Designing a minibinder against a nitrogen regulatory protein

The target is a nitrogen regulatory protein from Gammaproteobacteria.

Target sequence: MQLREVLTLDCTKSAVQCSSKKRALEIISEVAAQHTGQNATSLFQCMLSREKVGSTGIGNGIAIPHARMADNESAVAVLLQCEHPIDFDAIDNRPVDLLFALLVPEAQCKEHLQTLASMAERLKDKKVLKQLRSAHTDQELYNIMVVNEQDK

Starting binder, the first template: QSDRGIAIDLQALLDPILARREDPGRFAEAARVARPFLRRNGRDLTDRQVEDVVATRVLIWIQEQ

In silico complex, binder last:
């Protein structure tokens, strides 16, 4: 699976200003709503409900928020690079500055773990993380994530 | 028990299962083991919610790898 299948430029945001987990999830939901035409409040409730079950902060300043949405649309990823790290209750107790979220339609249940794993594998690469953290534009973030993607 | 504390304890419970790289059933086993642990810690989750929690543990395990 290739990340370009789920991530688009309009869902890739650099230098995002937000100061809390809740606000970060709101921004993700608003971006996804604009891309999909879905209701932002409904997407936010799905994201928040998932986060309340347990933090999606996976360590090293990274979160991979994920939730199911009721619509039959394709899976959608959102990438945020935060200008300042935020508290996210991550497993390693470090604040998060990179959020790579996935919203999956209820009808597409079989491969979302594989997609999430590909997202985490991409962000395991320390060179990629350095490039993402140094990027100044949405286009730069997007190119690092999908244009420069290589097989593992 | 805090949410992060539960996540840390779950990590210790699931990591030996996930480390069995040759076991194709390890993710199903991780979910099976996680459900009663989460219930004992006040988390009466649906099957899909348990799968979502286990998915996050898998992503953490990948990062540690």
């Amino acid at each position: 699976m290739q990340l370009r299948e789920v991530l688009t430029l309009d869902c890739t945001k650099s230098a995002v200003q937000c100061s809390s987990k809740k606000r970060a999830l709101e921004i993700i939901s608003e971006v996804a709503a604009q891309h999909t035409g879905q209701n932002a409040t409904s997407l936010f409730q799905c994201m928040l409900s998932r986060e309340k079950v347990g933090s999606t902060g996976i360590g090293n300043g990274i979160a991979i928020p994920h939730a199911r949405m009721a619509d039959n649309e394709s899976a959608v990823a959102v990438l945020l690079q935060c200008e300042h790290p935020i508290d996210f209750d991550a497993i390693d107790n470090r604040p998060v500055d990179l959020l790579f979220a996935l919203l999956v339609p209820e009808a597409q249940c079989k491969e979302h773990l594989q997609t999430l794993a590909s997202m985490a594998e991409r962000l395991k690469d320390k060179k990629v993380l350095k490039q993402l953290r140094s990027a100044h534009t949405d286009q730069e973030l997007y190119n690092i994530m999908v244009v420069n993607e290589q097989d593992k | 028990q805090s949410d992060r504390g539960i996540a840390i304890d779950l990590q210790a419970l699931l990591d030996p299962i996930l480390a069995r790289r040759e076991d194709p059933g390890r993710f199903a086993e991780a979910a099976r083991v996680a459900r009663p642990f989460l219930r004992r810690n006040g988390r009466d989750l649906t099957d899909r919610q348990v799968e979502d929690v286990v998915a996050t543990r898998v992503l953490i395990w990948i990062q540690e790898q």

All structures and binding effects here, however believable, are computed rather than measured.

1. Q: What happens with isoleucine in place of the binder's Arg48 and lysine in place of Leu59, both on helix 3? A: Predicted binding is much weaker, and the template stays. Arg48 lay against target Arg68, and Leu59 among target Ile58, Ile64, Leu116 and Ala120. The candidate has no reliably modelled position. Burying a charge in that greasy patch is a plausible cause, though neither substitution is tested alone.

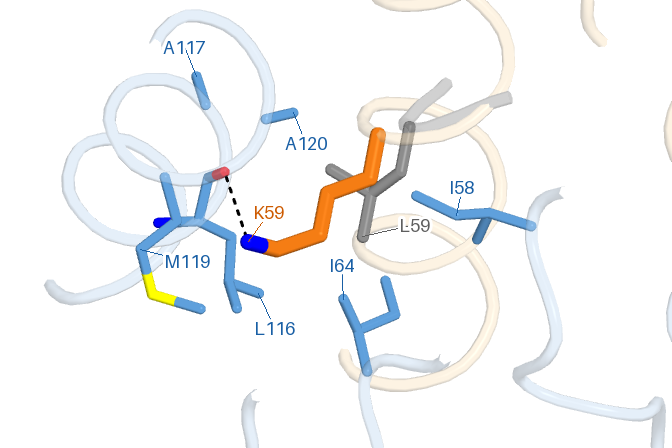
Lysine (orange) in place of binder Leu59 (gray), with target Ile58, Ile64, Leu116 and Ala120 (blue). Dashes in these pictures mark polar contacts in a single prediction; some don't hold up in repeat predictions, and the text doesn't count them.

2. Q: How does threonine fare in place of Asp52 on binder helix 3? A: It makes predicted binding far weaker and is dropped. Threonine keeps the packing and backbone hydrogen bond with target Arg50, but, being neutral, loses the salt bridge to target Arg68. That charge pair appears important.

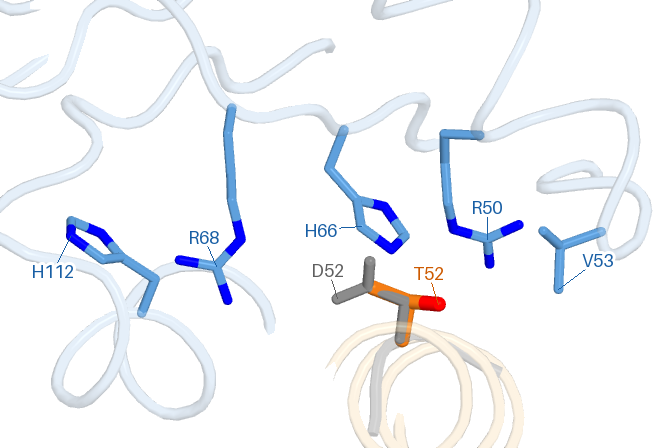
Threonine in place of binder Asp52, with target Arg50, His66 and Arg68.

3. Q: What about glycine in place of the binder's Leu59? A: Predicted binding is stronger, and this candidate becomes the template. Glycine only grazes the patch that leucine covered, but binder Ile8 now meets target Ile91, binder Asp52 gains a backbone hydrogen bond to target His66, and the Thr56 residues of the two chains touch. Removing bulk may let the helix settle closer.

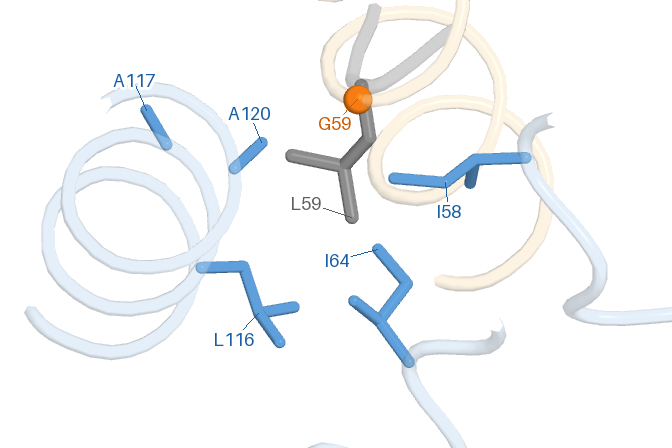
Glycine in place of binder Leu59, with target Ile58, Ile64 and Ala120.

4. Q: What if the binder takes tyrosine in place of Arg4 on helix 1 and isoleucine in place of Val58 on helix 3? A: Predicted binding is weaker, so neither is kept. Arg4 hydrogen-bonded to the backbone of target Ile91 and touched target Asn93; tyrosine finds no lasting partner. The new isoleucine keeps valine's contact with target Leu113 and adds target Ala117, but this may not offset the losses on helix 1.

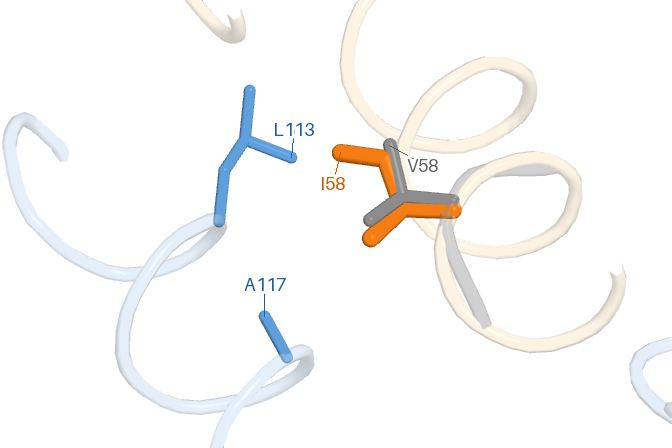
Isoleucine in place of binder Val58, with target Leu113 and Ala117.

5. Q: What does aspartate do in place of Gln63, near the end of binder helix 3? A: Predicted binding becomes much weaker, and the template stands. Glutamine rested on target Ile58 and hydrogen-bonded to the target's Asn60 and Ala120 backbone. No dependable complex emerges with aspartate, which is shorter, charged and unable to donate a side-chain hydrogen bond. It probably suits this partly nonpolar site poorly.

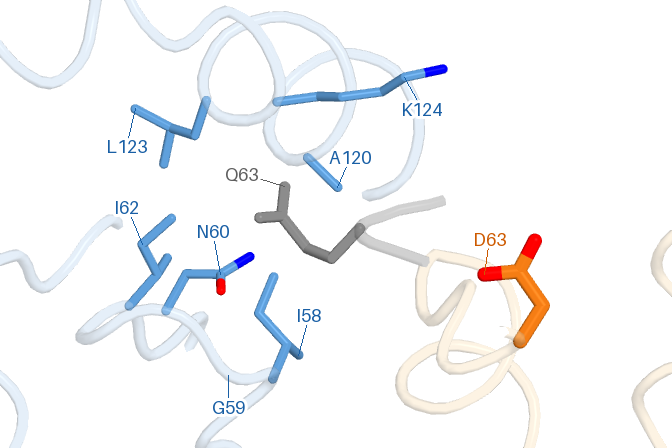
Aspartate in place of binder Gln63, overlaid on the template's pose, with target Ile58, Asn60 and Ala120.

6. Q: And alanine in place of the binder's Arg4? A: The candidate is predicted to bind far more weakly, so arginine stays. The contacts with target Ile91 and Asn93 vanish, and binder Ile8 also leaves target Ile91, as in the tyrosine candidate. Arginine's reach and hydrogen bonding seem to tether helix 1.

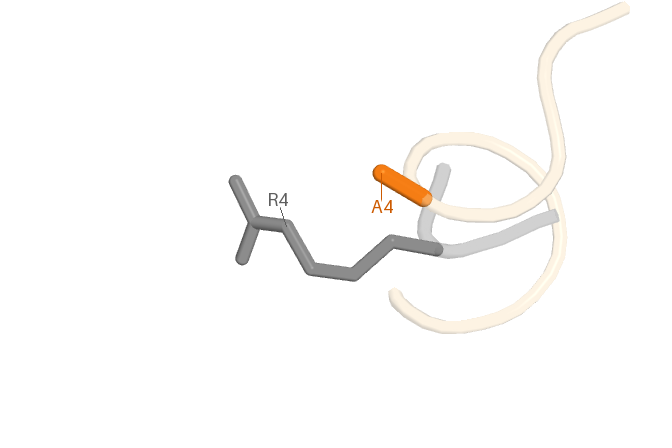
Alanine in place of binder Arg4, with the template overlaid on the new pose and no target residue near enough to draw.

7. Q: What follows from histidine in place of the binder's Arg48 and tyrosine in place of Gln63? A: Much weaker predicted binding follows, and both are discarded. In the template, Arg48 forms a salt bridge with target Glu106, while Gln63 makes its two hydrogen bonds. The candidate cannot be placed with confidence, so contacts cannot tell us which substitution is responsible.

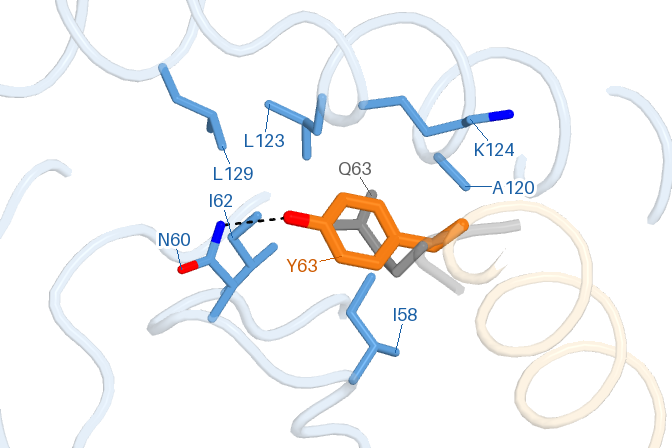
Tyrosine in place of binder Gln63, with target Ile58, Asn60 and Ala120.

8. Q: How about tryptophan in place of Ile60 and leucine in place of Ile62, on binder helix 3? A: Predicted binding is far weaker, and both isoleucines stay. Tryptophan retains target Ile58 and Ile91 and adds Gly59 and Asp92; leucine retains target Ala117 and Ala120 but loses Glu121. Binder Phe27 and Val58 both leave target Leu113, suggesting that the altered shapes shift the binder's seating.

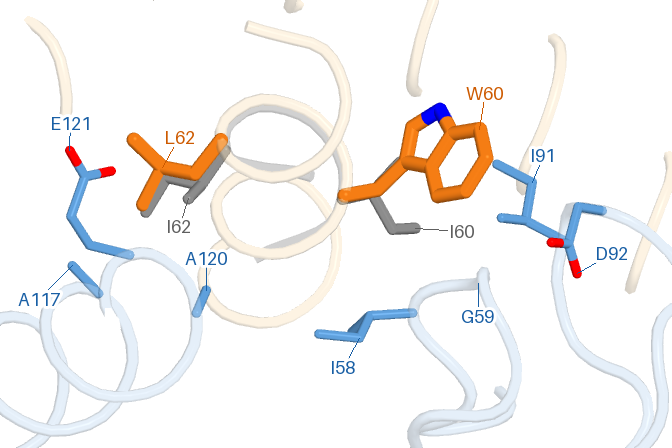
Tryptophan and leucine in place of binder Ile60 and Ile62, with target Ile58, Ile91, Ala117 and Glu121.

9. Q: What happens with glutamate in place of the binder's Arg48 and threonine in place of Asp52? A: The pair gives much weaker predicted binding and is set aside. Glutamate takes over the salt bridge to target Arg68, but the bridge to target Glu106 goes, and binder Arg4 and Ile8 lose their contacts. Acid at position 48 apparently cannot stand in for Asp52.

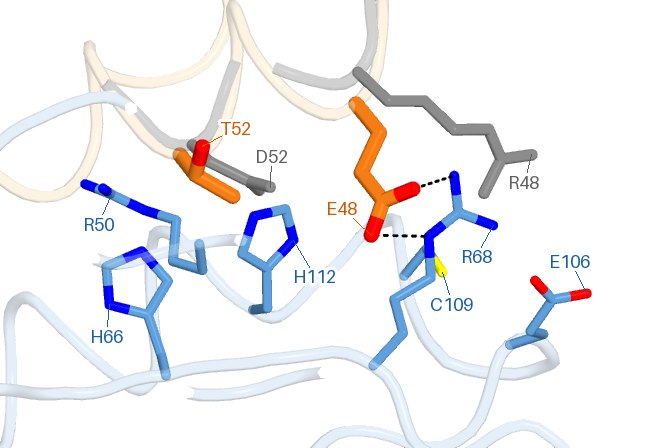
Glutamate and threonine in place of binder Arg48 and Asp52, with target Arg50, Arg68 and Glu106.

10. Q: What does leucine do in place of Ile6 on binder helix 1? A: Predicted binding is weaker, and isoleucine remains. Neither side chain touches the target consistently, so the contacts leave this unexplained.

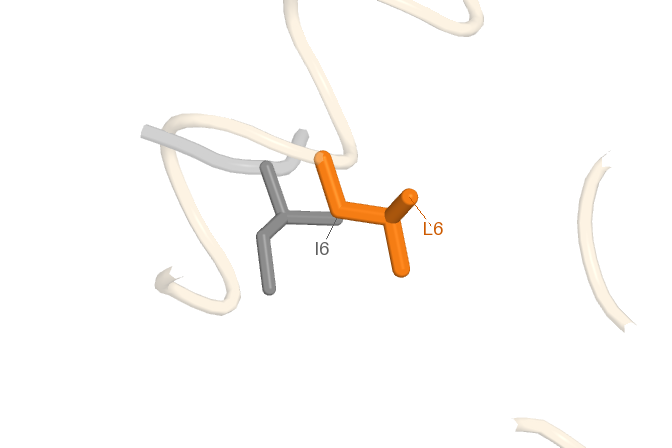
Leucine in place of binder Ile6, with no target residue near enough to draw.

11. Q: What about aspartate in place of the binder's Arg48 and glutamate in place of Gln63? A: Predicted binding is far weaker, leaving the template as it is. Aspartate makes its salt bridge with target Arg68, where arginine's was with target Glu106. Glutamate keeps the hydrogen bond to target Asn60 but loses target Ile58 and the Ala120 backbone. Together with candidate 5, this suggests that position 63 tolerates acid poorly.

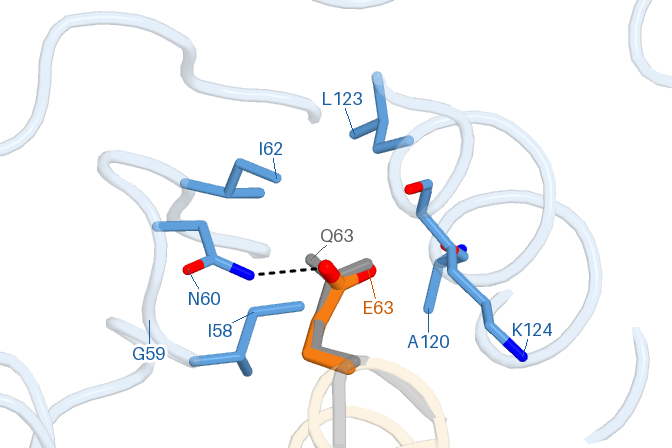
Glutamate in place of binder Gln63, with target Ile58, Asn60 and Ala120.

12. Q: How does the binder fare with tyrosine in place of Arg26 on helix 2 and aspartate in place of Arg48? A: Predicted binding is about the same, and the template is retained. Tyrosine brushes target Leu113, whereas Arg26 had no stable contact. Aspartate attracts target Arg68 but sits near the like-charged target Glu106, reversing Arg48's situation. Either charge meets one attraction and one repulsion, which may even things out.

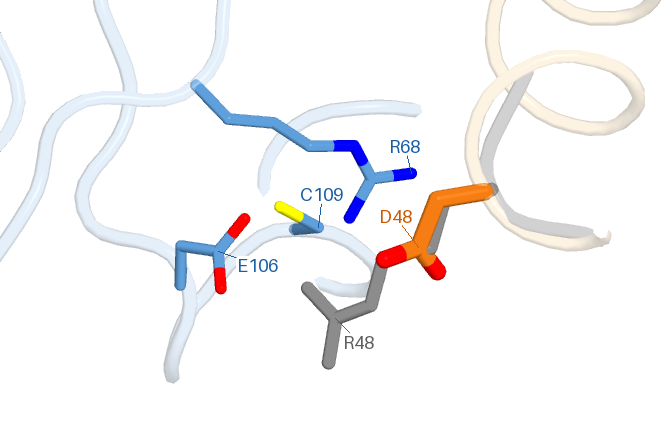
Aspartate in place of binder Arg48, with target Arg68 and Glu106.

13. Q: What comes of histidine in place of Arg57 and leucine in place of Gln63, on binder helix 3? A: Predicted binding is stronger, and both enter the template. Leucine keeps target Ile58 and trades glutamine's hydrogen bonds for packing against target Ile62 and Lys124, whose hydrocarbon portions suit it. Arg57 skimmed target Ser55 and Ile91; histidine skims only Ile91. This candidate alone cannot divide the credit.

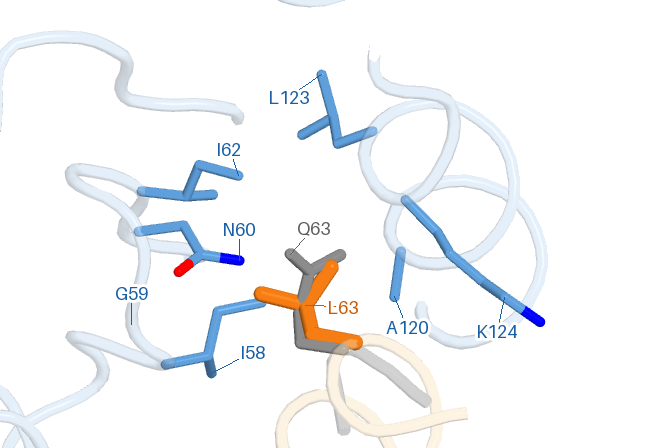
Leucine in place of binder Gln63, with target Ile58, Ile62 and Lys124.

14. Q: What if glutamine returns in place of the binder's Leu63? A: Predicted binding is essentially unchanged, and leucine stays. Glutamine gives up target Ile62 and Lys124 and recovers its hydrogen bonds to target Asn60 and Ala120. The two arrangements seem comparable, which points to binder His57 as a source of the preceding gain, although its faint contact does not explain why.

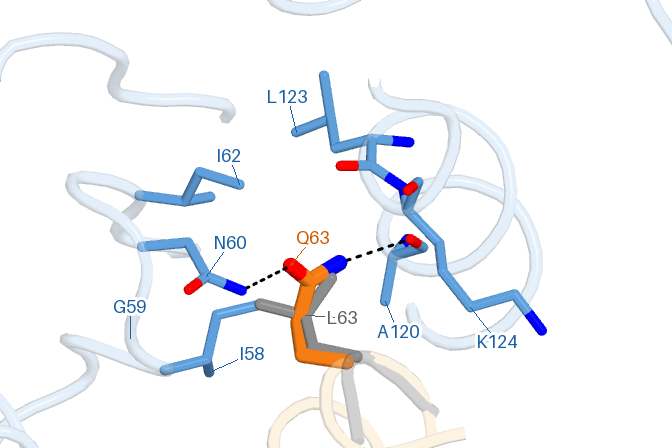
Glutamine in place of binder Leu63, with target Ile58, Asn60 and Ala120.

15. Q: What about methionine in place of Arg43 in a binder loop and glutamine in place of Ile62 on helix 3? A: Together they weaken predicted binding, and neither is adopted. Methionine touches target Val53 but loses arginine's hydrogen bond to its backbone. Glutamine meets the same target Ala117, Ala120 and Glu121 as isoleucine, but brings a polar amide to the alanines. Either could be the cost.

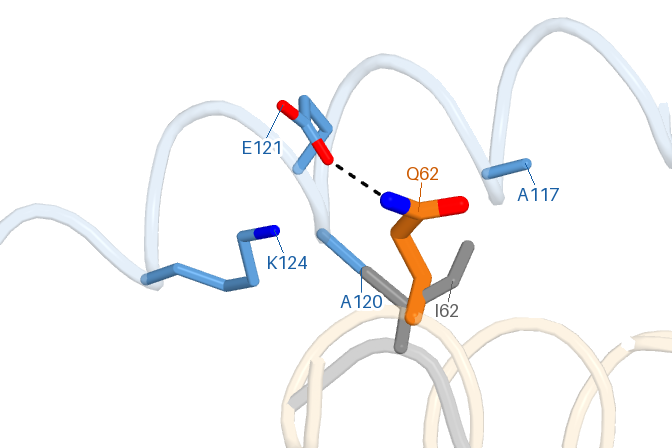
Glutamine in place of binder Ile62, with target Ala117, Ala120 and Glu121.

16. Q: How does tryptophan fare in place of Phe27 on binder helix 2? A: Predicted binding holds roughly level, and phenylalanine stays. The larger ring keeps target Leu113 and also reaches target Gln114 and Ala117, but the extra contact brings no evident benefit.

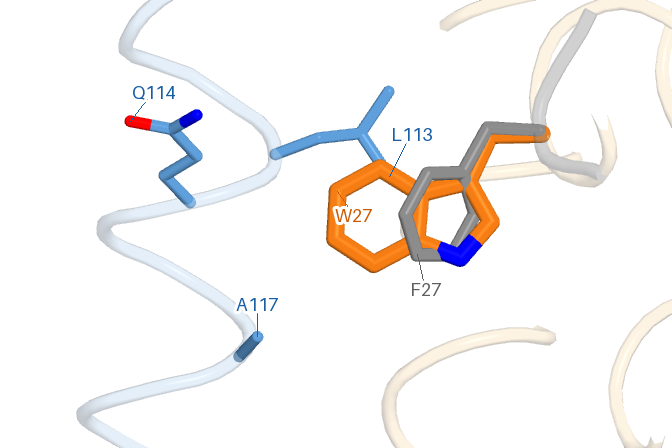
Tryptophan in place of binder Phe27, with target Leu113, Gln114 and Ala117.

The best design is candidate 13, with histidine in place of Arg57, glycine in place of Leu59 and leucine in place of Gln63. Its interface is confidently modelled, and its predicted binding is much stronger than the starting binder's.

Final sequence: QSDRGIAIDLQALLDPILARREDPGRFAEAARVARPFLRRNGRDLTDRQVEDVVATHVGIWILEQ

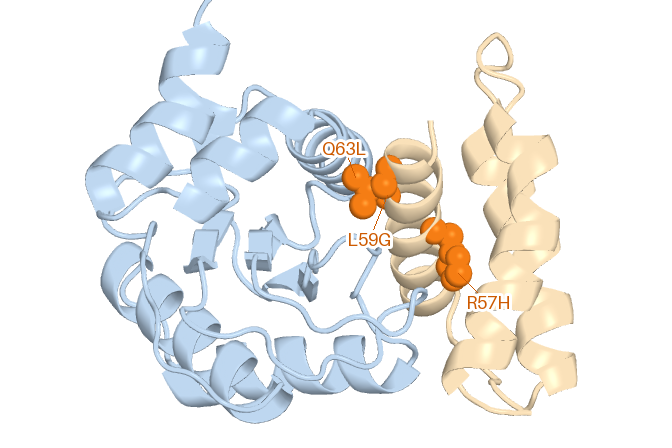
The final complex, with the target pale blue, the binder pale orange and the side chains that differ from the start as orange spheres.

What does this target want from a binder? The predictions favor a closely seated helix 3, with Asp52 pairing with target Arg68, tiny Gly59 facing the hydrophobic patch, and probably histidine at 57. Nonpolar packing surrounds them: binder Ile60 on target Ile58 and Ile91, binder Ile62 on target Ala117 and Ala120, and binder Val58 and an aromatic residue at 27 on target Leu113. Binder position 63 accepts leucine or glutamine. Binder Arg4, and perhaps Arg43, secures the edges by hydrogen bonding to the target's backbone, while position 48 appears to tolerate either charge.

The predictions argue against removing the binder's Asp52 or Arg4, putting acid at 63, or exchanging Ile6 for leucine. Lysine at 59, tryptophan at 60 and tyrosine at 63 also look unfavorable, though each is seen only alongside another substitution.